The target is y4jC, an uncharacterized protein from Sinorhizobium fredii: MIGPSRGLRIMVATQPVDFRRGMNGLVALVGSALLADPYCGDIFVFRAKRCDRLRCIYWDGSGMILSTKWLESGKFIFPPVKDGALHMSPEEFSLLVAGLDWTRVKRKPVKRPTKVA

The starting design is a 92-residue minibinder: NPPWDEEVRIPARDEPEVRRLFAALMSGELSAAEVLEALRELDRERIRAEREGVPLPAGIITVRSRVDGNTFTVAIRFASGSRFEVELRLPQ

Folding the sequences together gives this model.
């Protein structure tokens, strides 16, 4: 298996975004709000004000992809609202997208995996 | 815009294949046309199984799709109620 950490970053914008913005609007936000290149291949993640929706936008080398996930029940556990974006590891991102607690800390059990997935 | 009117229904047992098709679409391994045809084949397999009296598990994945110029959009509702929507725009 090759090392997937090289050149791939997962950047989570902490400020909520109005999801009525389409693909072009989110591409512009990557540039203007995150000061990043939307065509660099990194995965840029946005959240709605409500914690039930998450969007990812990225350039895959041949096209721009926008994906949206809605949870049936529960909510995503987003990072605290701060300036800019938070880098996530692929492991943390997988938990975030699953609606699970990606912080992995034992300070306060909010939600945790019940079993091996 | 052409109307978004294509819908296929796929048994929940085929969820792994649906997920593989979407990963292939998102990676560029398969074109939108190839993914649509594979989804249609899963729908045809469901119909064939029903005609042959093969019991199918409860639960239906609903996939709606639209192709409009250089943009392919697909929306999936899994039997769990989870939903994904993917929009792929190729450069002009």
């Amino acid at each position: 298996m090759i090392g997937p950490s090289r050149g791939l970053r997962i950047m989570v914008a902490t400020q909520p975004v109005d999801f009525r913005r389409g693909m072009n609007g989110l591409v512009a936000l990557v540039g203007s709000a995150l000061l990043a290149d939307p065509y660099c291949g990194d995965i840029f993640v946005f959240r709605a004000k409500r914690c039930d929706r998450l969007r990812c936008i990225y350039w895959d080398g041949s096209g721009m992809i926008l994906s949206t996930k809605w949870l049936e029940s529960g909510k995503f556990i987003f990072p605290p609202v701060k300036d800019g974006a938070l880098h996530m590891s692929p492991e943390e991102f997988s938990l975030l997208v699953a609606g699970l607690d990606w912080t992995r800390v034992k300070r306060k059990p909010v939600k945790r995996p019940t079993k091996v997935a | 815009n052409p109307p978004w009117d294509e819908e296929v229904r796929i048994p929940a047992r085929d969820e792994p294949e649906v997920r593989r098709l979407f990963a292939a679409l998102m990676s560029g391994e398969l074109s939108a046309a190839e993914v649509l045809e594979a989804l249609r084949e899963l729908d045809r397999e469901r119909i064939r199984a029903e005609r042959e009296g093969v019991p199918l598990p409860a639960g239906i994945i609903t996939v709606r799709s639209r192709v409009d110029g250089n943009t392919f959009t697909v929306a999936i509702r899994f039997a769990s109620g989870s939903r994904f929507e993917v929009e792929l725009r190729l450069p002009q």

The site centres on a target strand running from Met64 to Trp70. The binder's fourth strand lies alongside it, with Arg83, Glu85, Glu87 and Arg89 making backbone hydrogen bonds to target Trp70, Thr68, Leu66 and Met64, respectively. All structures and outcomes here are computed predictions, not laboratory measurements. Every swap is made in the binder, on the best design so far, called the parent sequence.

Problem: Arg9, in the first strand, has no stable target contact, while Met26, in the first helix, grazes target Tyr58, Asp60 and Ile65. What do Arg9Leu and Met26Gln do?

Solution: Predicted affinity is about the same, and the parent sequence stays. Gln26 rests against target Ile65 while binder Leu88 loses that contact, possibly an even trade.

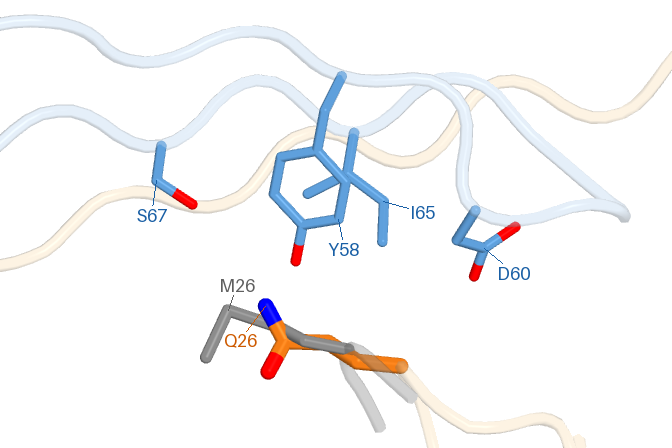
Met26Gln, with the old side chain gray, the new one orange, and target Tyr58, Asp60, Ile65 and Ser67 blue. In every panel, a dashed line is a polar contact in that particular model; only those that persist from model to model count as bonds in the text.

Problem: Besides pairing with the target strand, Glu85 leans on target Trp70, and Arg89 touches target Met23 and hydrogen bonds to Asn24. Ser27 has no steady partner. How do Ser27Asn, Glu85Gln and Arg89Ile fare?

Solution: This design is predicted to bind worse and is dropped. No reliable bound arrangement emerges. Isoleucine cannot make arginine's side-chain hydrogen bonds, which may matter, but any of the swaps could be responsible.

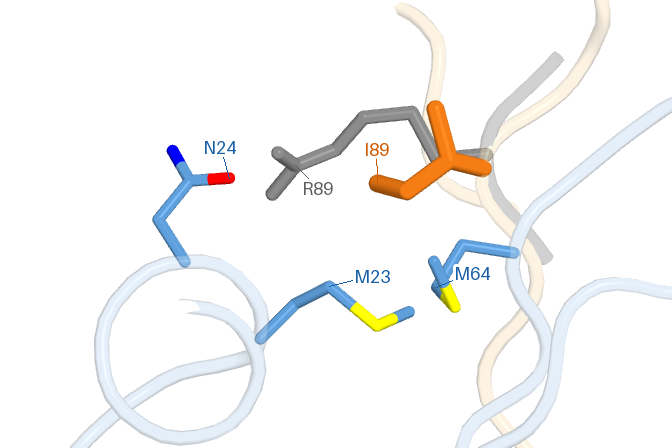
Arg89Ile beside target Met23, Asn24 and Met64.

Problem: Arg19 sits in the first helix without a lasting target contact. What happens when Arg19Glu reverses its charge?

Solution: Predicted affinity increases greatly, and this becomes the parent sequence. Glu19 forms a salt bridge with target Lys69. Further along the helix, Leu25 gains a backbone hydrogen bond to target Tyr58, and Met26 settles against target Cys56 and Val97. Replacing repulsion from the lysine with attraction probably lets the helix engage.

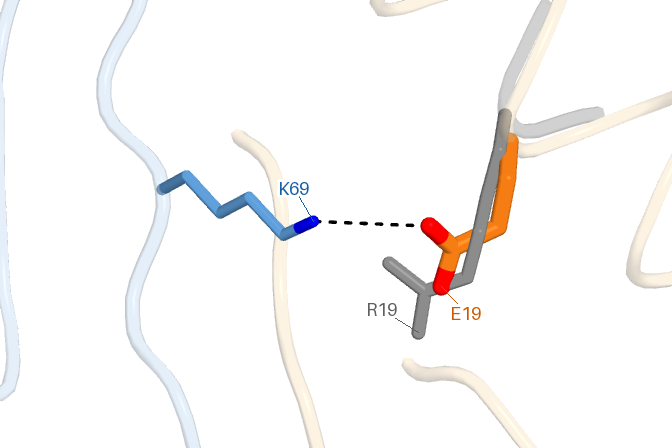
Arg19Glu and target Lys69, with the old binder laid onto the new pose.

Problem: Arg83 lies against target Trp70 and pairs with its backbone. What follows from Arg83Ile?

Solution: Predicted affinity decreases, so arginine stays. Ile83 keeps both interactions, so the contacts do not explain the loss. Perhaps a long, positively charged side chain suits the tryptophan ring better than a short, branched one.

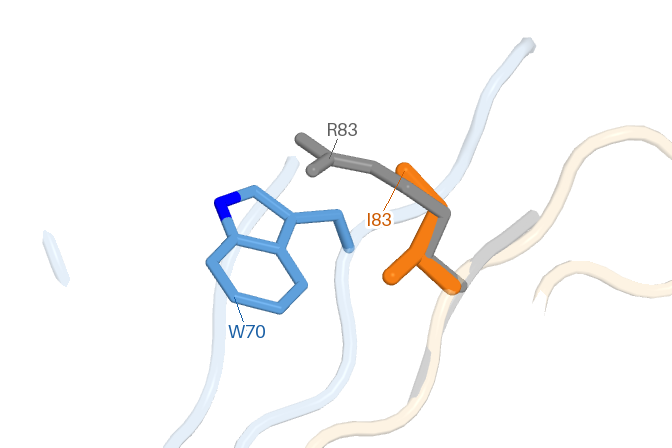
Arg83Ile next to target Trp70.

Problem: Binder loop residues Arg13 and Ala58 make no consistent contact with the target. What is the effect of Arg13Ala with Ala58Gly?

Solution: The design is predicted to bind better, and both swaps are carried forward. Neither new residue engages the target, but Met26 adds contacts with target Leu54 and Thr68, and binder Ser82 meets target Leu71. The loops may adjust how the binder sits, though their contributions cannot be separated.

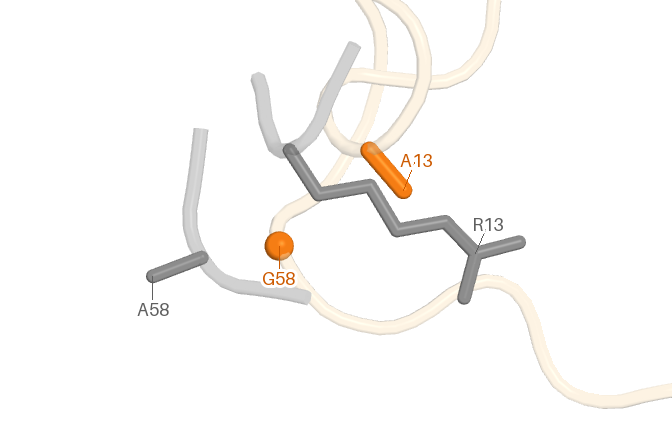
Arg13Ala and Ala58Gly, with no target residue near enough to draw.

Problem: Phe22, in the first helix, has no steady target partner. How does Phe22Leu turn out?

Solution: Binding is predicted to be worse, and Phe22 is retained. Leu22 also stays off the target. Some contacts appear elsewhere, but the Glu19 salt bridge and Leu25 hydrogen bond disappear, suggesting that the larger ring helps position the helix.

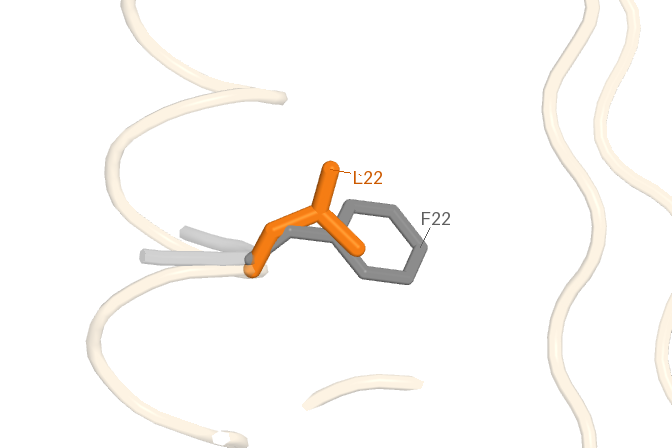
Phe22Leu, old binder overlaid on the new pose, with no target residue in range.

Problem: Met26 now nestles among target Leu54, Cys56, Ser67, Thr68, Lys69 and Val97. In the following loop, Gly28 brushes target Ile43 and Tyr58, and Glu29 touches target Met1. What comes of Met26Thr, Gly28Met and Glu29Ile?

Solution: Predicted affinity decreases sharply, and the swaps are discarded. The binder shifts and loses the Glu19 salt bridge. Thr26 makes only a backbone hydrogen bond to target Tyr58, Met28 meets target Asp60, and Ile29 has no stable partner. Threonine is probably too short to replace methionine's packing, though the loop swaps may also contribute.

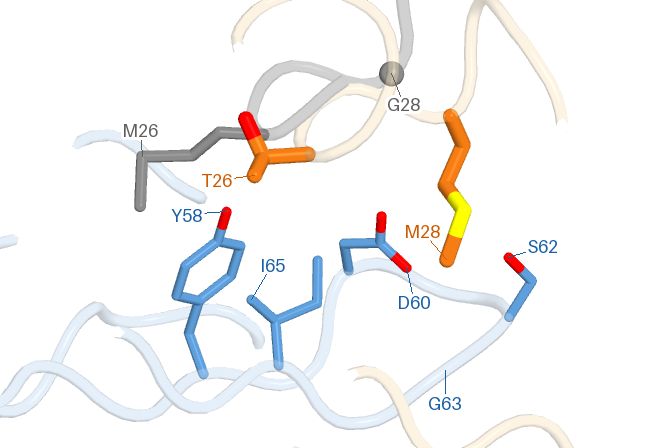
Met26Thr and Gly28Met overlaid in the new pose, with target Tyr58, Asp60, Ser62, Gly63 and Ile65.

Problem: Gly28 skims target Ile43 and Tyr58, and Gly81, in the fourth strand, just reaches target Glu72. What about Gly28Val with Gly81Asp?

Solution: The pair is predicted to bind far worse and is not kept. The complex cannot be modelled with confidence. Valine might strain the loop, or aspartate might repel target Glu72.

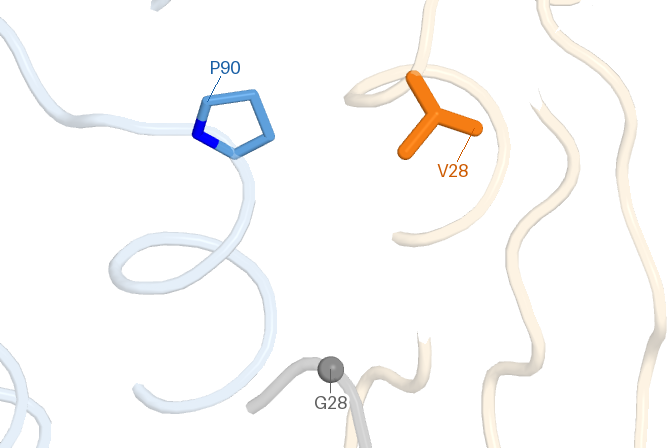
Gly28Val overlaid in the new pose, with target Pro90.

Problem: Pro57 and Ala79 in the binder's loops, and Val74 in its third strand, all lack steady target contacts. Where do Pro57Ser, Val74Leu and Ala79Pro lead?

Solution: Predicted affinity increases slightly, and all three join the parent sequence. They remain off the interface. Binder Ser82 trades its contact with target Leu71 for a hydrogen bond to the backbone of Glu72, while Met26 leaves target Leu54 and Thr68. These mixed changes offer no clear explanation.

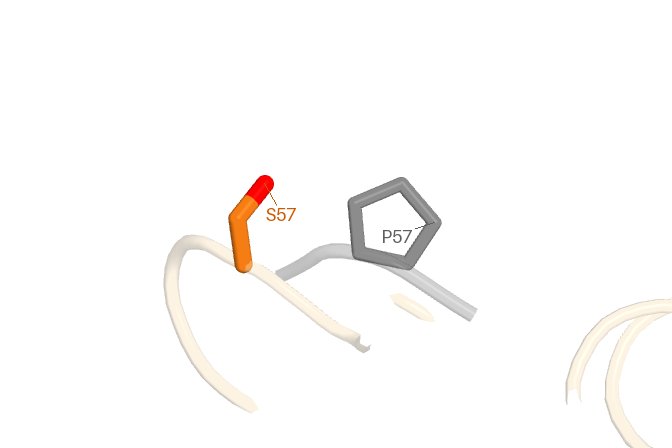
Pro57Ser, with no target residue close enough to show.

Problem: Leu25 hydrogen bonds through its backbone to target Tyr58, and Phe84, in the fourth strand, presses on target Lys69. How does the binder respond to Leu25Phe and Phe84Leu?

Solution: A large decrease in predicted affinity leaves the parent sequence in place. Both contacts survive, and Phe25 also reaches target Ile65. However, the Glu19 salt bridge goes, as does the helix's packing against target Phe93 and Val97. Either size change could have unsettled the helix.

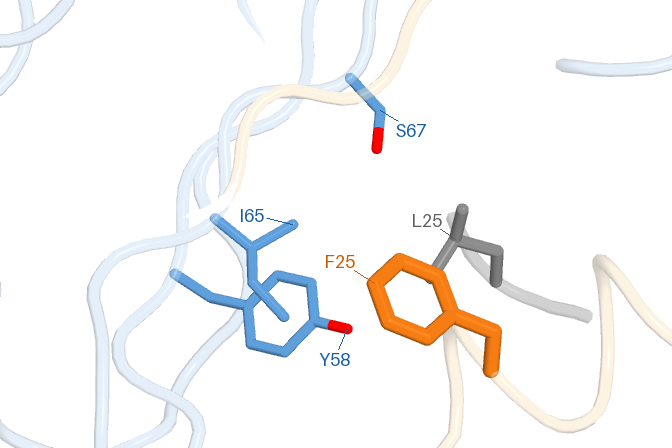
Leu25Phe with target Tyr58, Ile65 and Ser67.

Problem: Along the fourth strand, Arg83 pairs with target Trp70, Val86 lightly touches target Ile65, Leu66 and Ser67, and Leu88 sits on target Gly63 and Ile65. What do Arg83Ile, Val86Leu and Leu88Ile bring?

Solution: The design is predicted to bind much worse and is set aside. It has no dependable placement on the target. Arg83Ile was already unfavorable alone, and reshaping the other side chains may further disturb the strand.

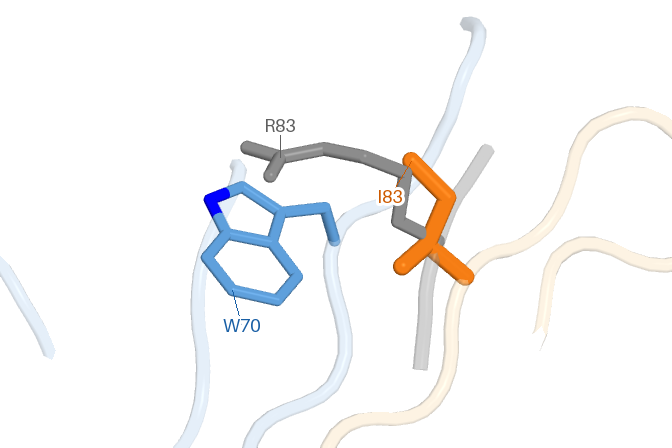
Arg83Ile shown with target Trp70.

Problem: Gly81 grazes target Glu72, while Phe84 rests on target Lys69. What results from Gly81Lys and Phe84Tyr?

Solution: Predicted affinity decreases steeply, so neither is kept. Tyr84 stays against target Lys69 and adds a hydrogen bond to it, but Lys81 forms no salt bridge with target Glu72. Binder Ser82 loses its hydrogen bond, and Met26 leaves target Cys56. Added bulk at either position may cost more than the new bond returns.

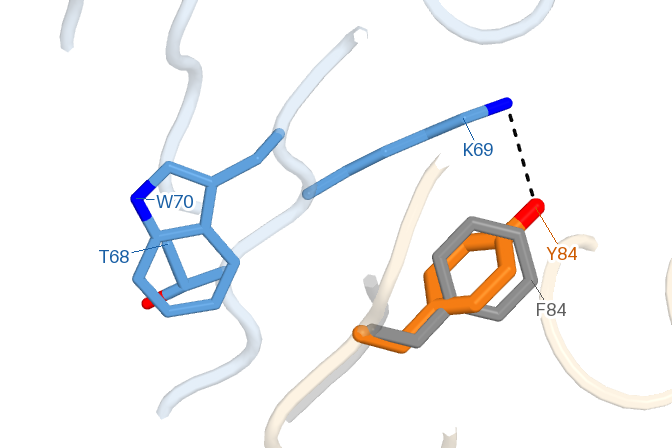
Phe84Tyr beside target Thr68, Lys69 and Trp70.

Problem: Gly28 lies just within reach of target Ile43 and Tyr58, as Gly81 does of target Glu72. What if Gly28Phe accompanies Gly81Asp?

Solution: This design is predicted to bind far worse, and both glycines stay. No trustworthy complex emerges. Gly81Asp was also in the valine design, so bulk at position 28 cannot be blamed separately.

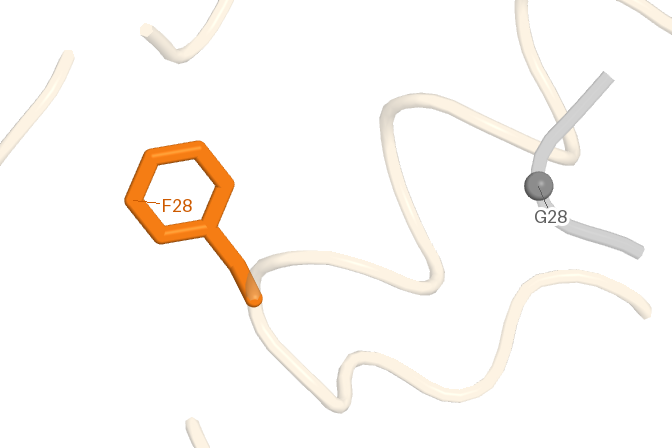
Gly28Phe overlaid in the new pose, with no target residue near enough to draw.

Problem: Leu25 offers its backbone to target Tyr58, and Leu88 contacts target Gly63 and Ile65. How do Leu25Met and Leu88Lys compare?

Solution: Predicted affinity is essentially unchanged, and the parent sequence stands. Met25 keeps the backbone bond. Lys88 preserves the packing and adds a salt bridge to target Asp60 and a hydrogen bond to target Ser62, while binder Ser27 loses target Phe93. The cost of pulling charged groups out of water may cancel the gains.

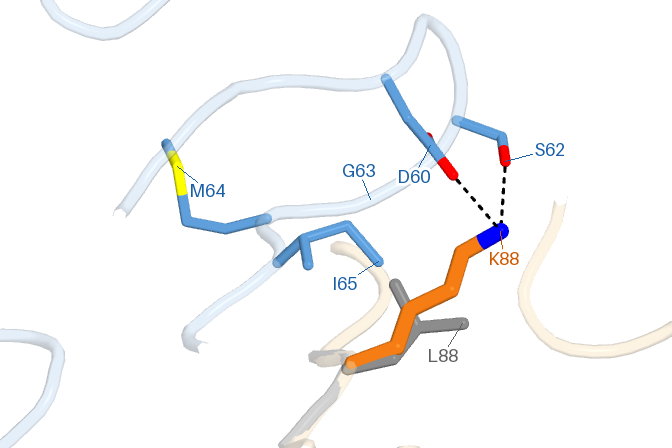
Leu88Lys among target Asp60, Ser62, Gly63, Met64 and Ile65.

Problem: Met26 fits against target Cys56, Ser67, Phe93 and Val97, whereas binder strand residues Arg9 and Phe78 have no stable target contacts. What happens with Arg9Asn, Met26Glu and Phe78Leu?

Solution: Predicted affinity decreases greatly, and the design is dropped. The binder moves, losing the Glu19 salt bridge and Leu25 hydrogen bond. Glu26 instead touches target Met1 and hydrogen bonds to target Tyr58 and Ser67. A charge probably suits methionine's largely nonpolar patch poorly, although the other swaps, still off the interface, could affect the fold.

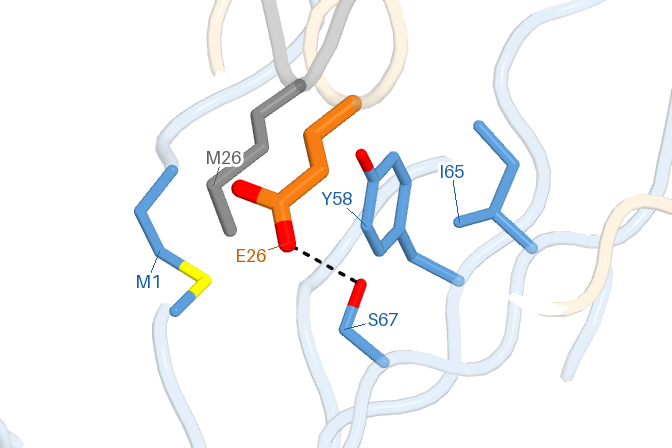
Met26Glu overlaid in the new pose, with target Met1, Tyr58, Ile65 and Ser67.

The best design carries Arg13Ala, Arg19Glu, Pro57Ser, Ala58Gly, Val74Leu and Ala79Pro. Its interface is modelled with confidence, and it is predicted to bind far better than the start.

Its sequence is: NPPWDEEVRIPAADEPEVERLFAALMSGELSAAEVLEALRELDRERIRAEREGVPLSGGIITVRSRVDGNTFTLAIRFPSGSRFEVELRLPQ

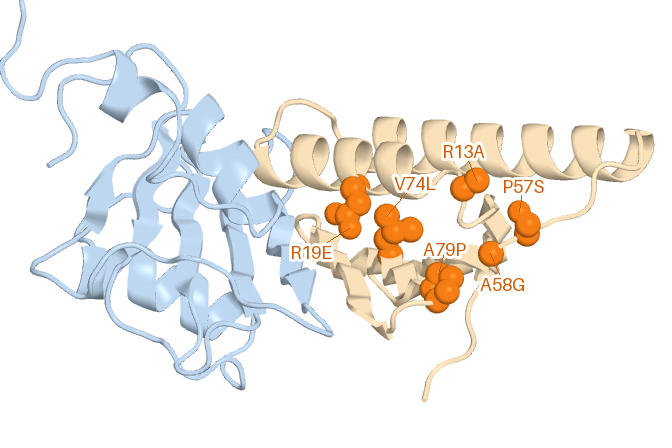
The final complex, with the target pale blue, the binder pale orange, and side chains that differ from the start as orange spheres.

Against this target, the predictions favor a paired strand backed by a helix. On the binder's strand, positions 83, 85, 87 and 89 supply backbone hydrogen bonds, with arginine preferred over isoleucine at 83, beside target Trp70. Phe84 covers target Lys69, and position 88 appears to accept leucine or lysine against target Ile65.

On the helix, the clearest preference is for negatively charged Glu19 facing target Lys69. The predictions also favor aromatic Phe22 as support, a backbone bond from position 25 to target Tyr58 and, once the helix engages, long, nonpolar Met26 against target Cys56, Phe93 and Val97.

They disfavor a short or charged residue at binder position 26 in that arrangement, and replacements for Gly28, Gly81 or Phe84, though this evidence comes from combined swaps. Extra polar contacts do not guarantee a gain, and every design that loses the Glu19 salt bridge is predicted to bind worse.